Mutations in an antibody Fv directed at a pancrustacean Ig-like domain

A tryptophan on a β-strand is the landmark of this site on the target, an Ig-like domain-containing protein from Pancrustacea. All structures and binding changes described here are computational predictions, not experimental observations.

Target sequence: MRCNSVLDSPTCAPNQTRVHGVAKQEKANISCTVEANPPEVHFRWTFNNSAETVDVAPAHIGRGLMAPRTSTLSYTPMTEHDYGTLLCWASNRIGGQRHPCVFHIIAAGECILRRK

Starting Fv: VH: DVQLQESGPSLVKPSQTLSLTCSVTGDSIIFYRWSWIRKFPGNRLEYMGYVDYADNTNYNPSLKSRISITRDTSKNQYYLDLNSVTTEDTATYYCANTSKQYWGQGTLVTVSA VL: DIVLTQSPATLSVTPGNSVSLSCRASQSIKDSLHWYQQKSHESPRLLIKFANELLSGIPSRFSGSGSGTDFTLSINSVETEDFGMYFCQQVRERPHTFGGGTKLEIK

Backbone model:
């Protein structure tokens, strides 16, 4: 069986790291990879917490020139309000993602492990 | 240059459904939470609820099952439906994106027999 | 629902004087409190988020303080454009409720 190349708007690539533990004031790189045909995509990042949804202004949104169909966001949580969900939205000339790629940002030192 | 504009009737009779439209220009409604907030005579504000990027909704329990907030991404509009209104629902209704602080101008809806 | 109690309901002040507006929450909301201003015939305007973070473009005479249950909005040297309604809003738990408001009016 042969798969033809089908033009379609981007979708999230499978098997990506979706949960990132990050300490306050520590920089983390969050990578989002999509499947897209045509492969030239532009990226937009938004962030959700319980209070608000805001734009994130990542350093290399738009062209995907560093890696095909991949955007890497440098994210540094500064307060407790910077923990939540990063959303990655890609578009190509066909259209934009209907469902974003979702990445959870949790506090790295928040859990206290209990041993007996 | 993002603009929100409320539209709909200014007068609604008790027991009817109040239906409002928020038309958004300058940005796509896909990305954010989009809210309805109302201001009663006497200057009390009430957060009514929102719809988000995944069509999840969150409603003020005081409005219970009377409220529905929906969106149409192809028209870049989102909507308020408030069922079984009474004179207590007379208010100025705002559509808003509170994260970006985009607000409509507000529309007064009077519920009167 | 978390209830926010604002006091006083009305505050009369001569321009040039300083004022403080109170907002008290029915349970701890940590720093999850926003302050809005609303003038006649205008949409609400966010002044302060998360108790003490002044939004860009808001005059520095506005400041916020408090945590837990007791919060204060301070206006240093009130100007004539500051008269209107002030609302606190909690964003700790849904629904994100508003306080009843304080009317700041000219004395």
């Amino acid at each position: 069986m042969r798969c033809n190349s089908v033009l379609d708007s981007p979708t999230c690539a499978p098997n990506q790291t979706r949960v990132h533990g990050v300490a306050k004031q520590e920089k983390a790189n969050i990578s989002c990879t999509v499947e897209a045909n045509p492969p030239e995509v532009h990226f937009r990042w938004t962030f959700n917490n319980s209070a608000e949804t805001v734009d994130v202004a990542p350093a290399h949104i738009g062209r995907g020139l560093m890696a095909p169909r991949t955007s890497t966001l440098s994210y540094t949580p500064m307060t407790e309000h910077d923990y939540g969900t990063l959303l990655c939205w890609a578009s190509n000339r066909i259209g934009g993602q209907r469902h974003p790629c979702v990445f959870h940002i949790i506090a790295a030192g928040e859990c206290i492990l209990r041993r007996k | 240059d993002v603009q929100l504009q409320e539209s709909g009737p200014s007068l609604v009779k008790p027991s009817q459904t109040l239906s409002l439209t928020c038309s958004v220009t300058g940005d796509s409604i896909i990305f954010y939470r989009w809210s309805w907030i109302r201001k009663f005579p006497g200057n009390r504000l009430e957060y009514m609820g929102y719809v988000d990027y995944a069509d999840n909704t969150n409603y003020n329990p005081s409005l219970k099952s009377r409220i529905s907030i929906t969106r149409d991404t192809s028209k870049n509009q989102y909507y308020l439906d408030l069922n079984s209104v009474t004179t207590e629902d007379t208010a100025t209704y705002y559509c808003a994106n509170t994260s970006k602080q985009y607000w409509g101008q507000g529309t007064l809806v009077t519920v009167s027999a | 629902d978390i209830v926010l109690t604002q006091s006083p309901a009305t505050l009369s002040v001569t321009p040039g004087n300083s004022v403080s507006l109170s907002c008290r929450a029915s349970q701890s909301i940590k720093d999850s409190l926003h302050w809005y201003q609303q003038k006649s015939h205008e949409s609400p305007r966010l002044l302060i988020k998360f108790a003490n973070e002044l939004l860009s473009g808001i005059p520095s005479r506005f400041s916020g303080s408090g945590s837990g249950t007791d919060f204060t909005l301070s206006i240093n040297s009130v100007e004539t454009e500051d008269f209107g309604m002030y609302f606190c809003q909690q964003v700790r738990e849904r629904p994100h409720t508003f306080g009843g408001g304080t009317k700041l009016e000219i004395k």

Binder residues are marked HC (heavy chain) or LC (light chain), and unmarked residues belong to the target. Numbering is sequential along each chain.

In the starting design, HC I30, HC F31 and HC Y53 gather around the tryptophan, W89. HC D27 forms a salt bridge with R44, HC K100 forms one with D55, and HC Y32 hydrogen-bonds to both target residues. HC R33 and HC S99 hydrogen-bond to the target backbone, while the light chain rests against A51 and H81.

Variant 1. After LC K30R, the predicted affinity for the target is higher. The lysine in CDR-L1 only grazes E80, whereas arginine forms a salt bridge with this helical residue. Its longer reach and broad guanidinium group probably meet the carboxylate more easily. This variant becomes the working design.

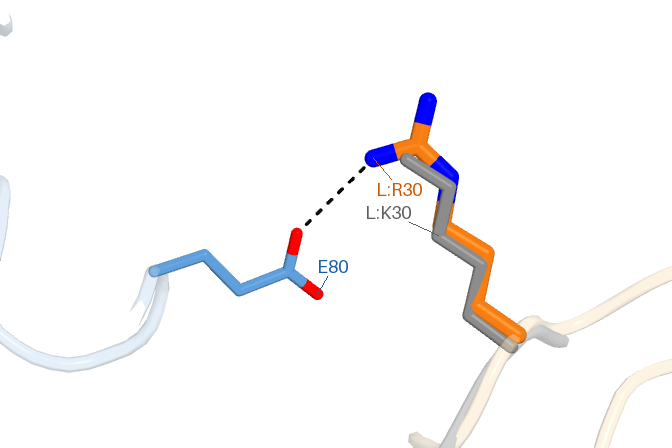
LC K30R beside target E80, with the old side chain in gray, the new one in orange and the target in blue. The close-ups each come from a single predicted structure, whose polar contacts are dashed; the text goes by what most predictions agree on, which may be fewer bonds.

Variant 2. One would expect the variant carrying HC S99Y and LC F50E to bind far more weakly than the working design. The CDR-H3 serine lies against E52 and T53, and the CDR-L2 phenylalanine against A51 and H81. Neither replacement can be placed reliably, so contacts cannot explain the loss or apportion it. Both mutations are dropped.

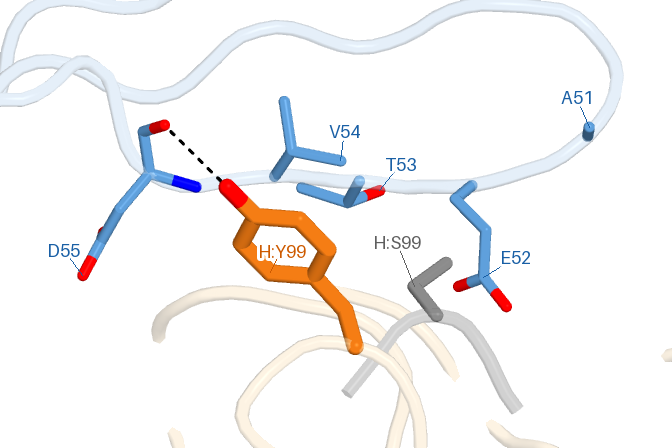
HC S99Y with target A51, E52, T53, V54 and D55.

Variant 3. The sequence containing HC Y32L is predicted to bind more loosely. Leucine at this CDR-H1 position still touches T53 but cannot reproduce the tyrosine's hydrogen bonds to R44 and D55. HC R33 also loses its bonds to the backbone of N49 and S50, and HC S99 leaves E52. These uncompensated losses plausibly explain the result, and the working design is unchanged.

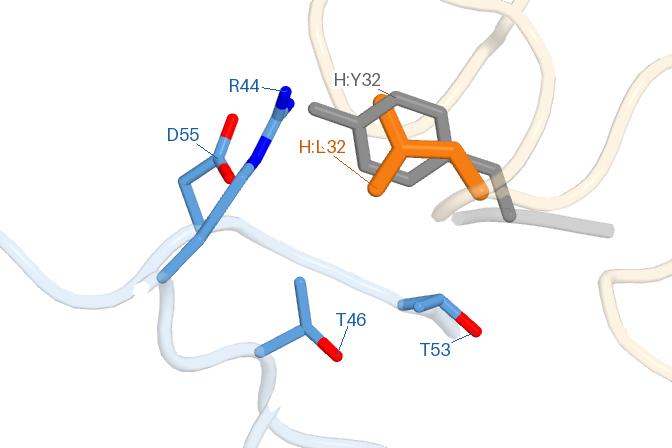
HC Y32L with target R44, T46, T53 and D55.

Variant 4. When HC D55G is applied, modelled binding stays about the same. Neither aspartate nor glycine at this CDR-H2 position engages the target consistently, and a new contact between HC I30 and R98 brings no evident benefit. The mutation is not kept.

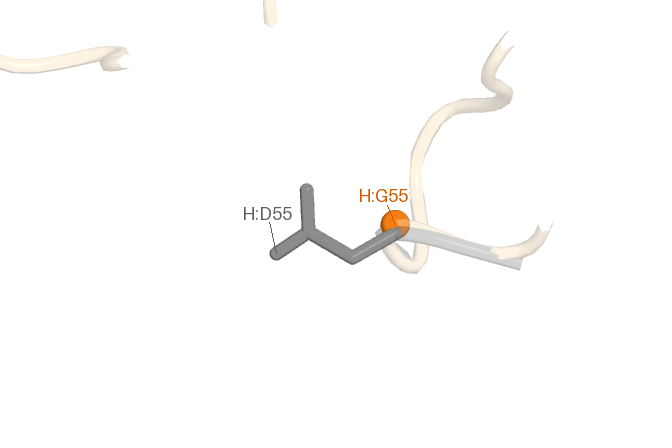
HC D55G, with no target residue near enough to be drawn.

Variant 5. Following HC Y32E, the Fv is expected to bind more weakly. Glutamate forms a salt bridge with R44 but gives up the tyrosine's contacts with T53 and D55. Elsewhere, HC R33 releases S50, and HC S99 and LC K49 lose contacts with E52. The new charge pair apparently cannot make up for these, and the mutation is discarded.

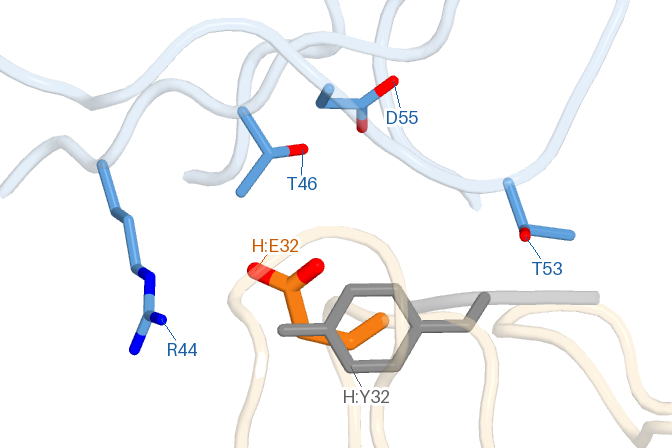
HC Y32E with target R44, T46, T53 and D55.

Variant 6. Grafting LC D31I onto the working design leaves its predicted grip essentially unchanged. The CDR-L1 aspartate hydrogen-bonds to H81 but sits near the like-charged E80. Isoleucine rests against E80 and abandons H81, so relief of repulsion may offset the lost bond. Aspartate is retained.

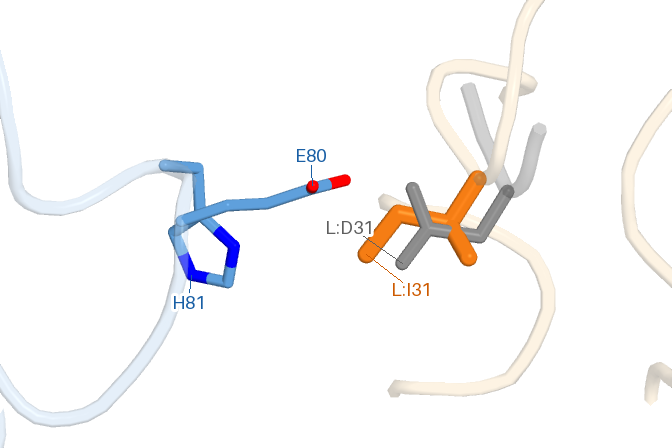
LC D31I with target E80 and H81.

Variant 7. After LC R94H, the computed affinity is higher. Both side chains at this CDR-L3 position merely brush S50, so direct contact does not explain the gain. Surrounding changes are mixed: LC H96 settles against A51, but HC Y32 leaves T53, HC R33 loses its bond to S50, and HC K100 approaches the like-charged R44. The mutation joins the working design.

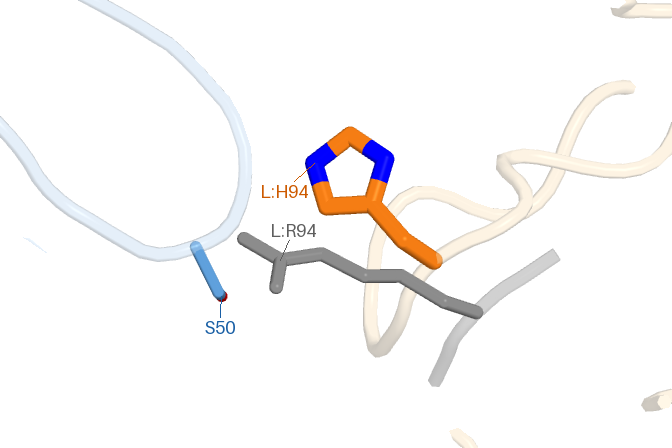
LC R94H with target S50.

Variant 8. With HC Y32L and HC T98P together, one would expect tighter binding than with the working design. Leucine trades the hydrogen bonds to R44 and D55 for packing along T53 and V54, while HC position 98, in CDR-H3, has no lasting target contact before or after. HC I30 reaches R98, HC R33 gains S50 and E52, HC K100 moves away from R44, and HC S99 leaves T53. Since leucine fares poorly in variant 3, proline may reshape the loop to suit it, although the background now also includes LC R94H and proline is not tested alone. Both mutations are carried forward.

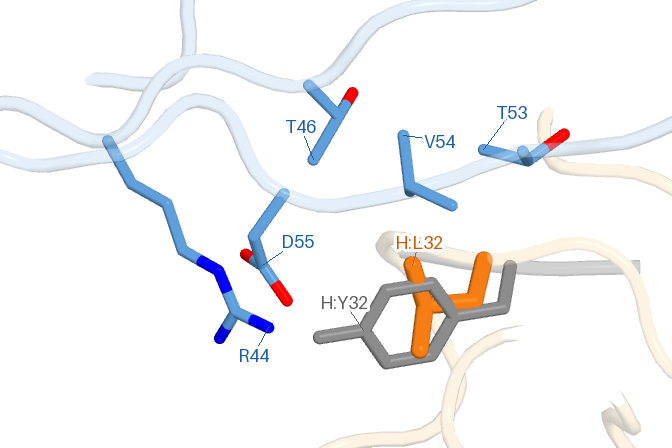
HC Y32L with target R44, T46, T53, V54 and D55.

Variant 9. The sequence containing LC V91W is modelled to bind much more loosely. Tryptophan in CDR-L3 keeps the valine's contact with A51 and extends to E52, and LC H96 also meets A51. However, packing is lost between LC F50 and A51, LC K49 and E52, and HC L32 and V54. The bulky indole seems to displace its neighbours, and valine stays.

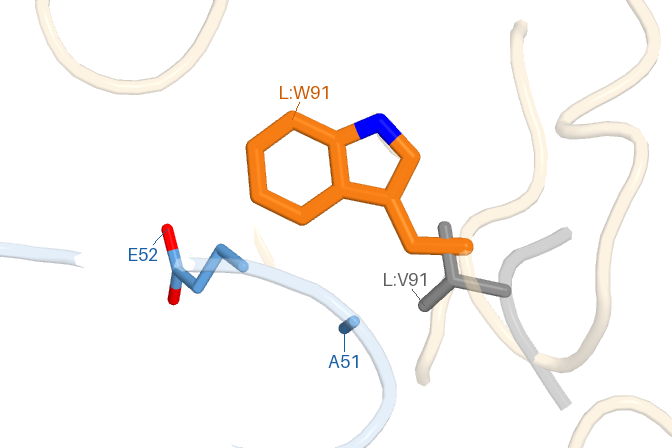
LC V91W with target A51 and E52.

Variant 10. When LC F50D is applied, binding is predicted to weaken sharply. Phenylalanine now covers A51, E52 and H81, whereas aspartate scarcely reaches H81. Packing of HC L32 against V54 and LC K49 against E52 also disappears. Removing the ring and putting negative charge near E52 are both likely costs, and the mutation is rejected.

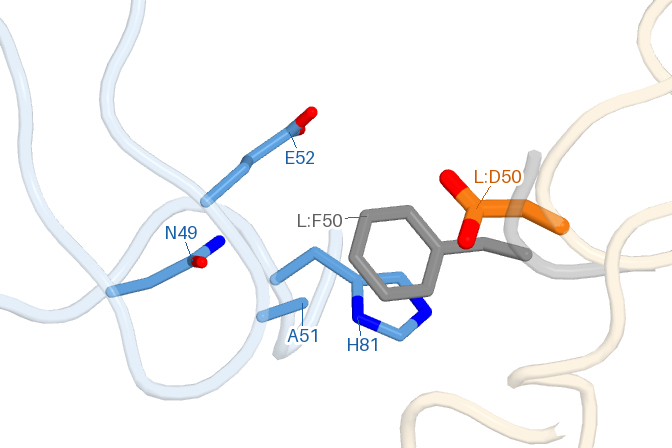
LC F50D with target N49, A51, E52 and H81.

Variant 11. Following LC F50N, the Fv is expected to bind more weakly. Asparagine keeps contact with H81 but not with A51 or E52, and LC K49 again loses its packing against E52. The penalty is milder than with aspartate, suggesting that both coverage and charge matter here. Phenylalanine remains.

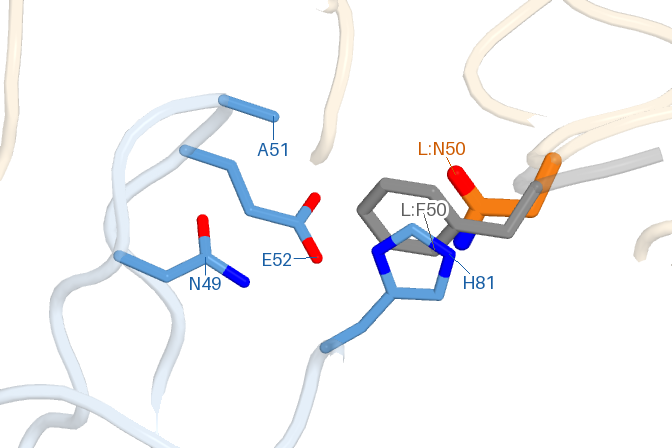
LC F50N with target N49, A51, E52 and H81.

Variant 12. Grafting HC S99Y alone onto the working design greatly loosens its predicted grip. Serine hydrogen-bonds to E52, while tyrosine bonds to the backbone of A51 and lies across A51 and E52. Although HC R33 gains a bond to N48, the salt bridge from LC R92 to E80 breaks, and packing is lost at HC I30 and LC K49. The ring is probably too large to fit without shifting the interface, and serine is kept.

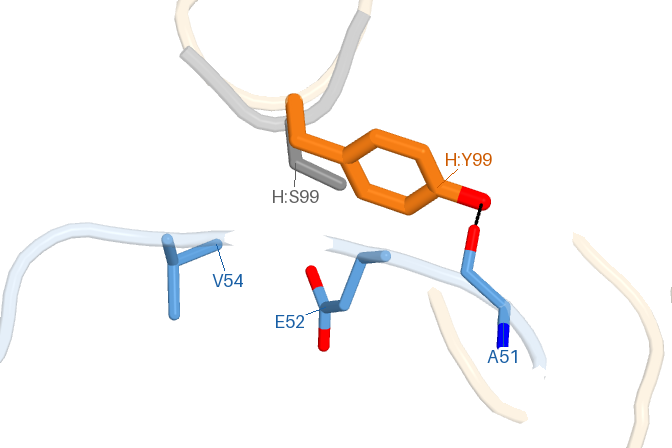
HC S99Y with target A51, E52 and V54.

Variant 13. After HC K100N, the predicted affinity is about the same. This CDR-H3 position exchanges its salt bridge with D55 for a hydrogen bond to the backbone of T53. HC R33 gains T53 but releases S50, and LC K49 loses packing against E52. Gains and losses appear to balance, and lysine stays.

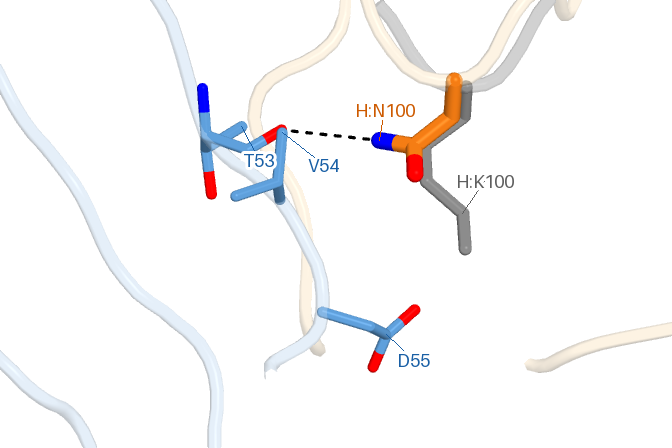
HC K100N with target T53, V54 and D55.

Variant 14. One would expect the LC E53R variant to bind about as tightly as the working design. The CDR-L2 glutamate only skims T79, whereas arginine forms a salt bridge with D82. The cost of taking these charges out of water may cancel the benefit of pairing them. The mutation is not adopted.

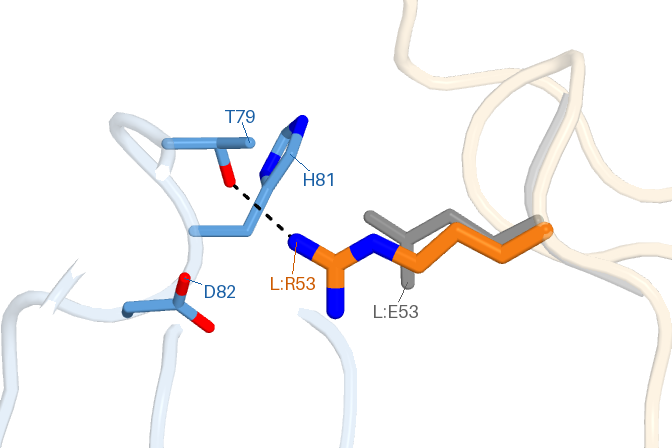
LC E53R with target T79, H81 and D82.

Variant 15. The sequence containing HC D27R is computed to bind more loosely. Reversing this CDR-H1 charge replaces the salt bridge to R44 with one to D55, and HC I30 loses R98. The arginine remains close to R44, where repulsion probably outweighs the new pairing. Aspartate is retained.

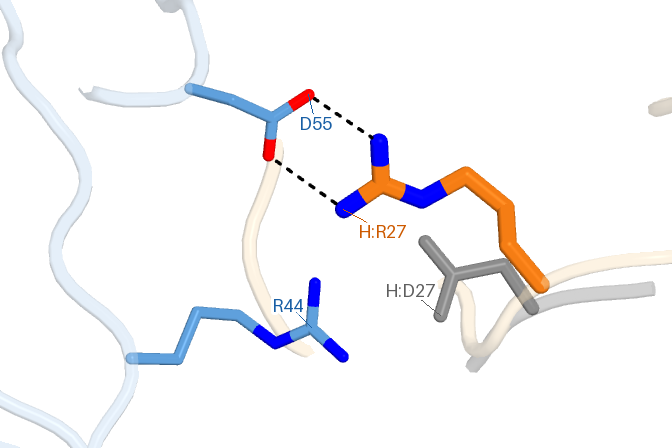
HC D27R with target R44 and D55.

Variant 16. When HC R33S is applied, binding is expected to persist at about the same strength. The CDR-H1 arginine bonds to the backbone of N49 and S50 and leans on E52. Serine instead sits against T53, hydrogen-bonding through both side chain and backbone, which seems an even exchange. The working design keeps arginine.

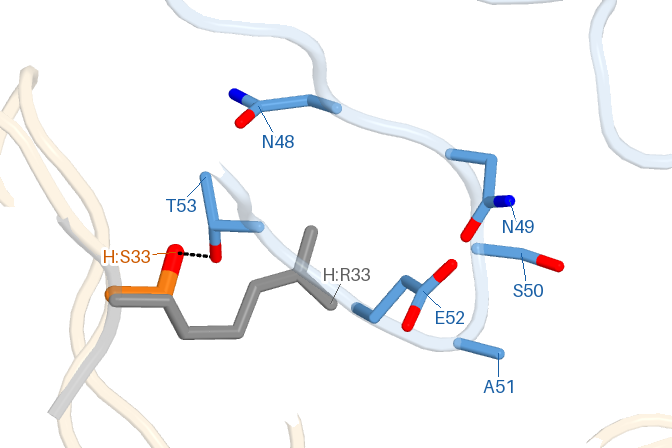
HC R33S with target residues N48 through T53.

Variant 17. Following HC L32G and LC R30K, the Fv is predicted to bind far more weakly. Glycine has no side chain to lay along T53 and V54, and lysine forfeits the salt bridge with E80. The neighbouring rearrangements of variant 8 also reverse, even with HC P98 present. Variant 1 suggests that the lysine contributes, and lost leucine packing probably does too, but their shares are unresolved. Neither mutation is kept.

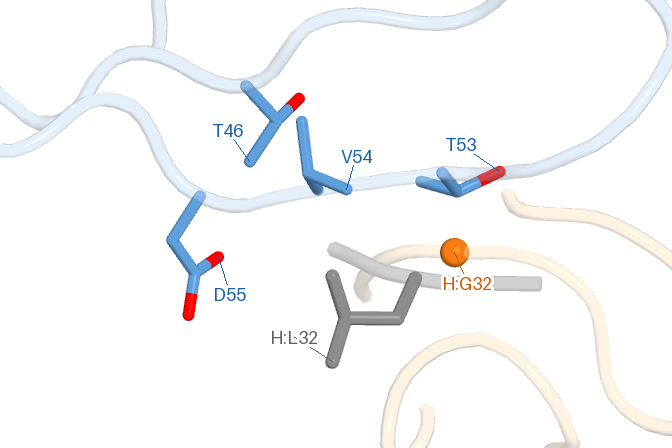
HC L32G with target T46, T53, V54 and D55.

The best design overall is variant 8, which carries HC Y32L, HC T98P, LC K30R and LC R94H. It is predicted to bind far better than the starting Fv, and its interface is modelled with confidence.

Final Fv: VH: DVQLQESGPSLVKPSQTLSLTCSVTGDSIIFLRWSWIRKFPGNRLEYMGYVDYADNTNYNPSLKSRISITRDTSKNQYYLDLNSVTTEDTATYYCANPSKQYWGQGTLVTVSA VL: DIVLTQSPATLSVTPGNSVSLSCRASQSIRDSLHWYQQKSHESPRLLIKFANELLSGIPSRFSGSGSGTDFTLSINSVETEDFGMYFCQQVREHPHTFGGGTKLEIK

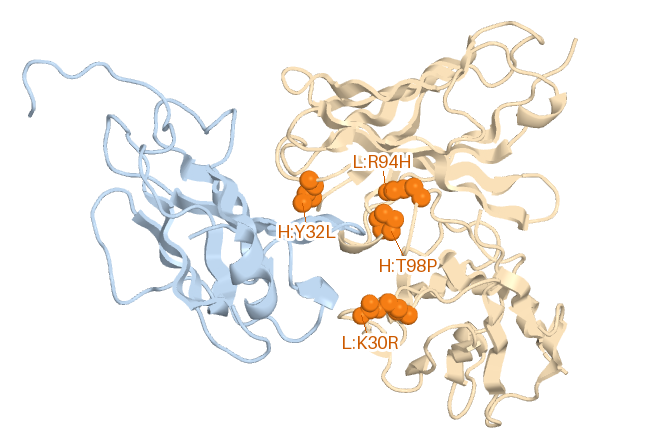
The whole final complex, with the target in pale blue, the binder in pale orange and side chains that differ from the start as orange spheres.

The predictions favor a binder that fits closely along target A51 to V54 and complements the flanking charges. The fit calls for an aromatic ring at LC 50, a compact hydrophobic residue at LC 91 and a small polar one at HC 99. Leucine at HC 32 is favored in the company of HC P98 and LC H94, whose roles appear indirect. The charges call for an acid at HC 27 facing R44 and arginine at LC 30 facing E80. HC I30, HC F31 and HC Y53 give W89 hydrophobic cover, and LC K49 and LC R92 pair with E52 and E80 respectively, though no mutation tests these positions.

The predictions disfavor large rings at LC 91 or HC 99, small polar or acidic residues at LC 50, glutamate at HC 32 and positive charge at HC 27. HC 33, HC 55, HC 100, LC 31 and LC 53 tolerate the substitutions tried without improving. For this target, the models favor preserving the existing packing over adding a contact that displaces it.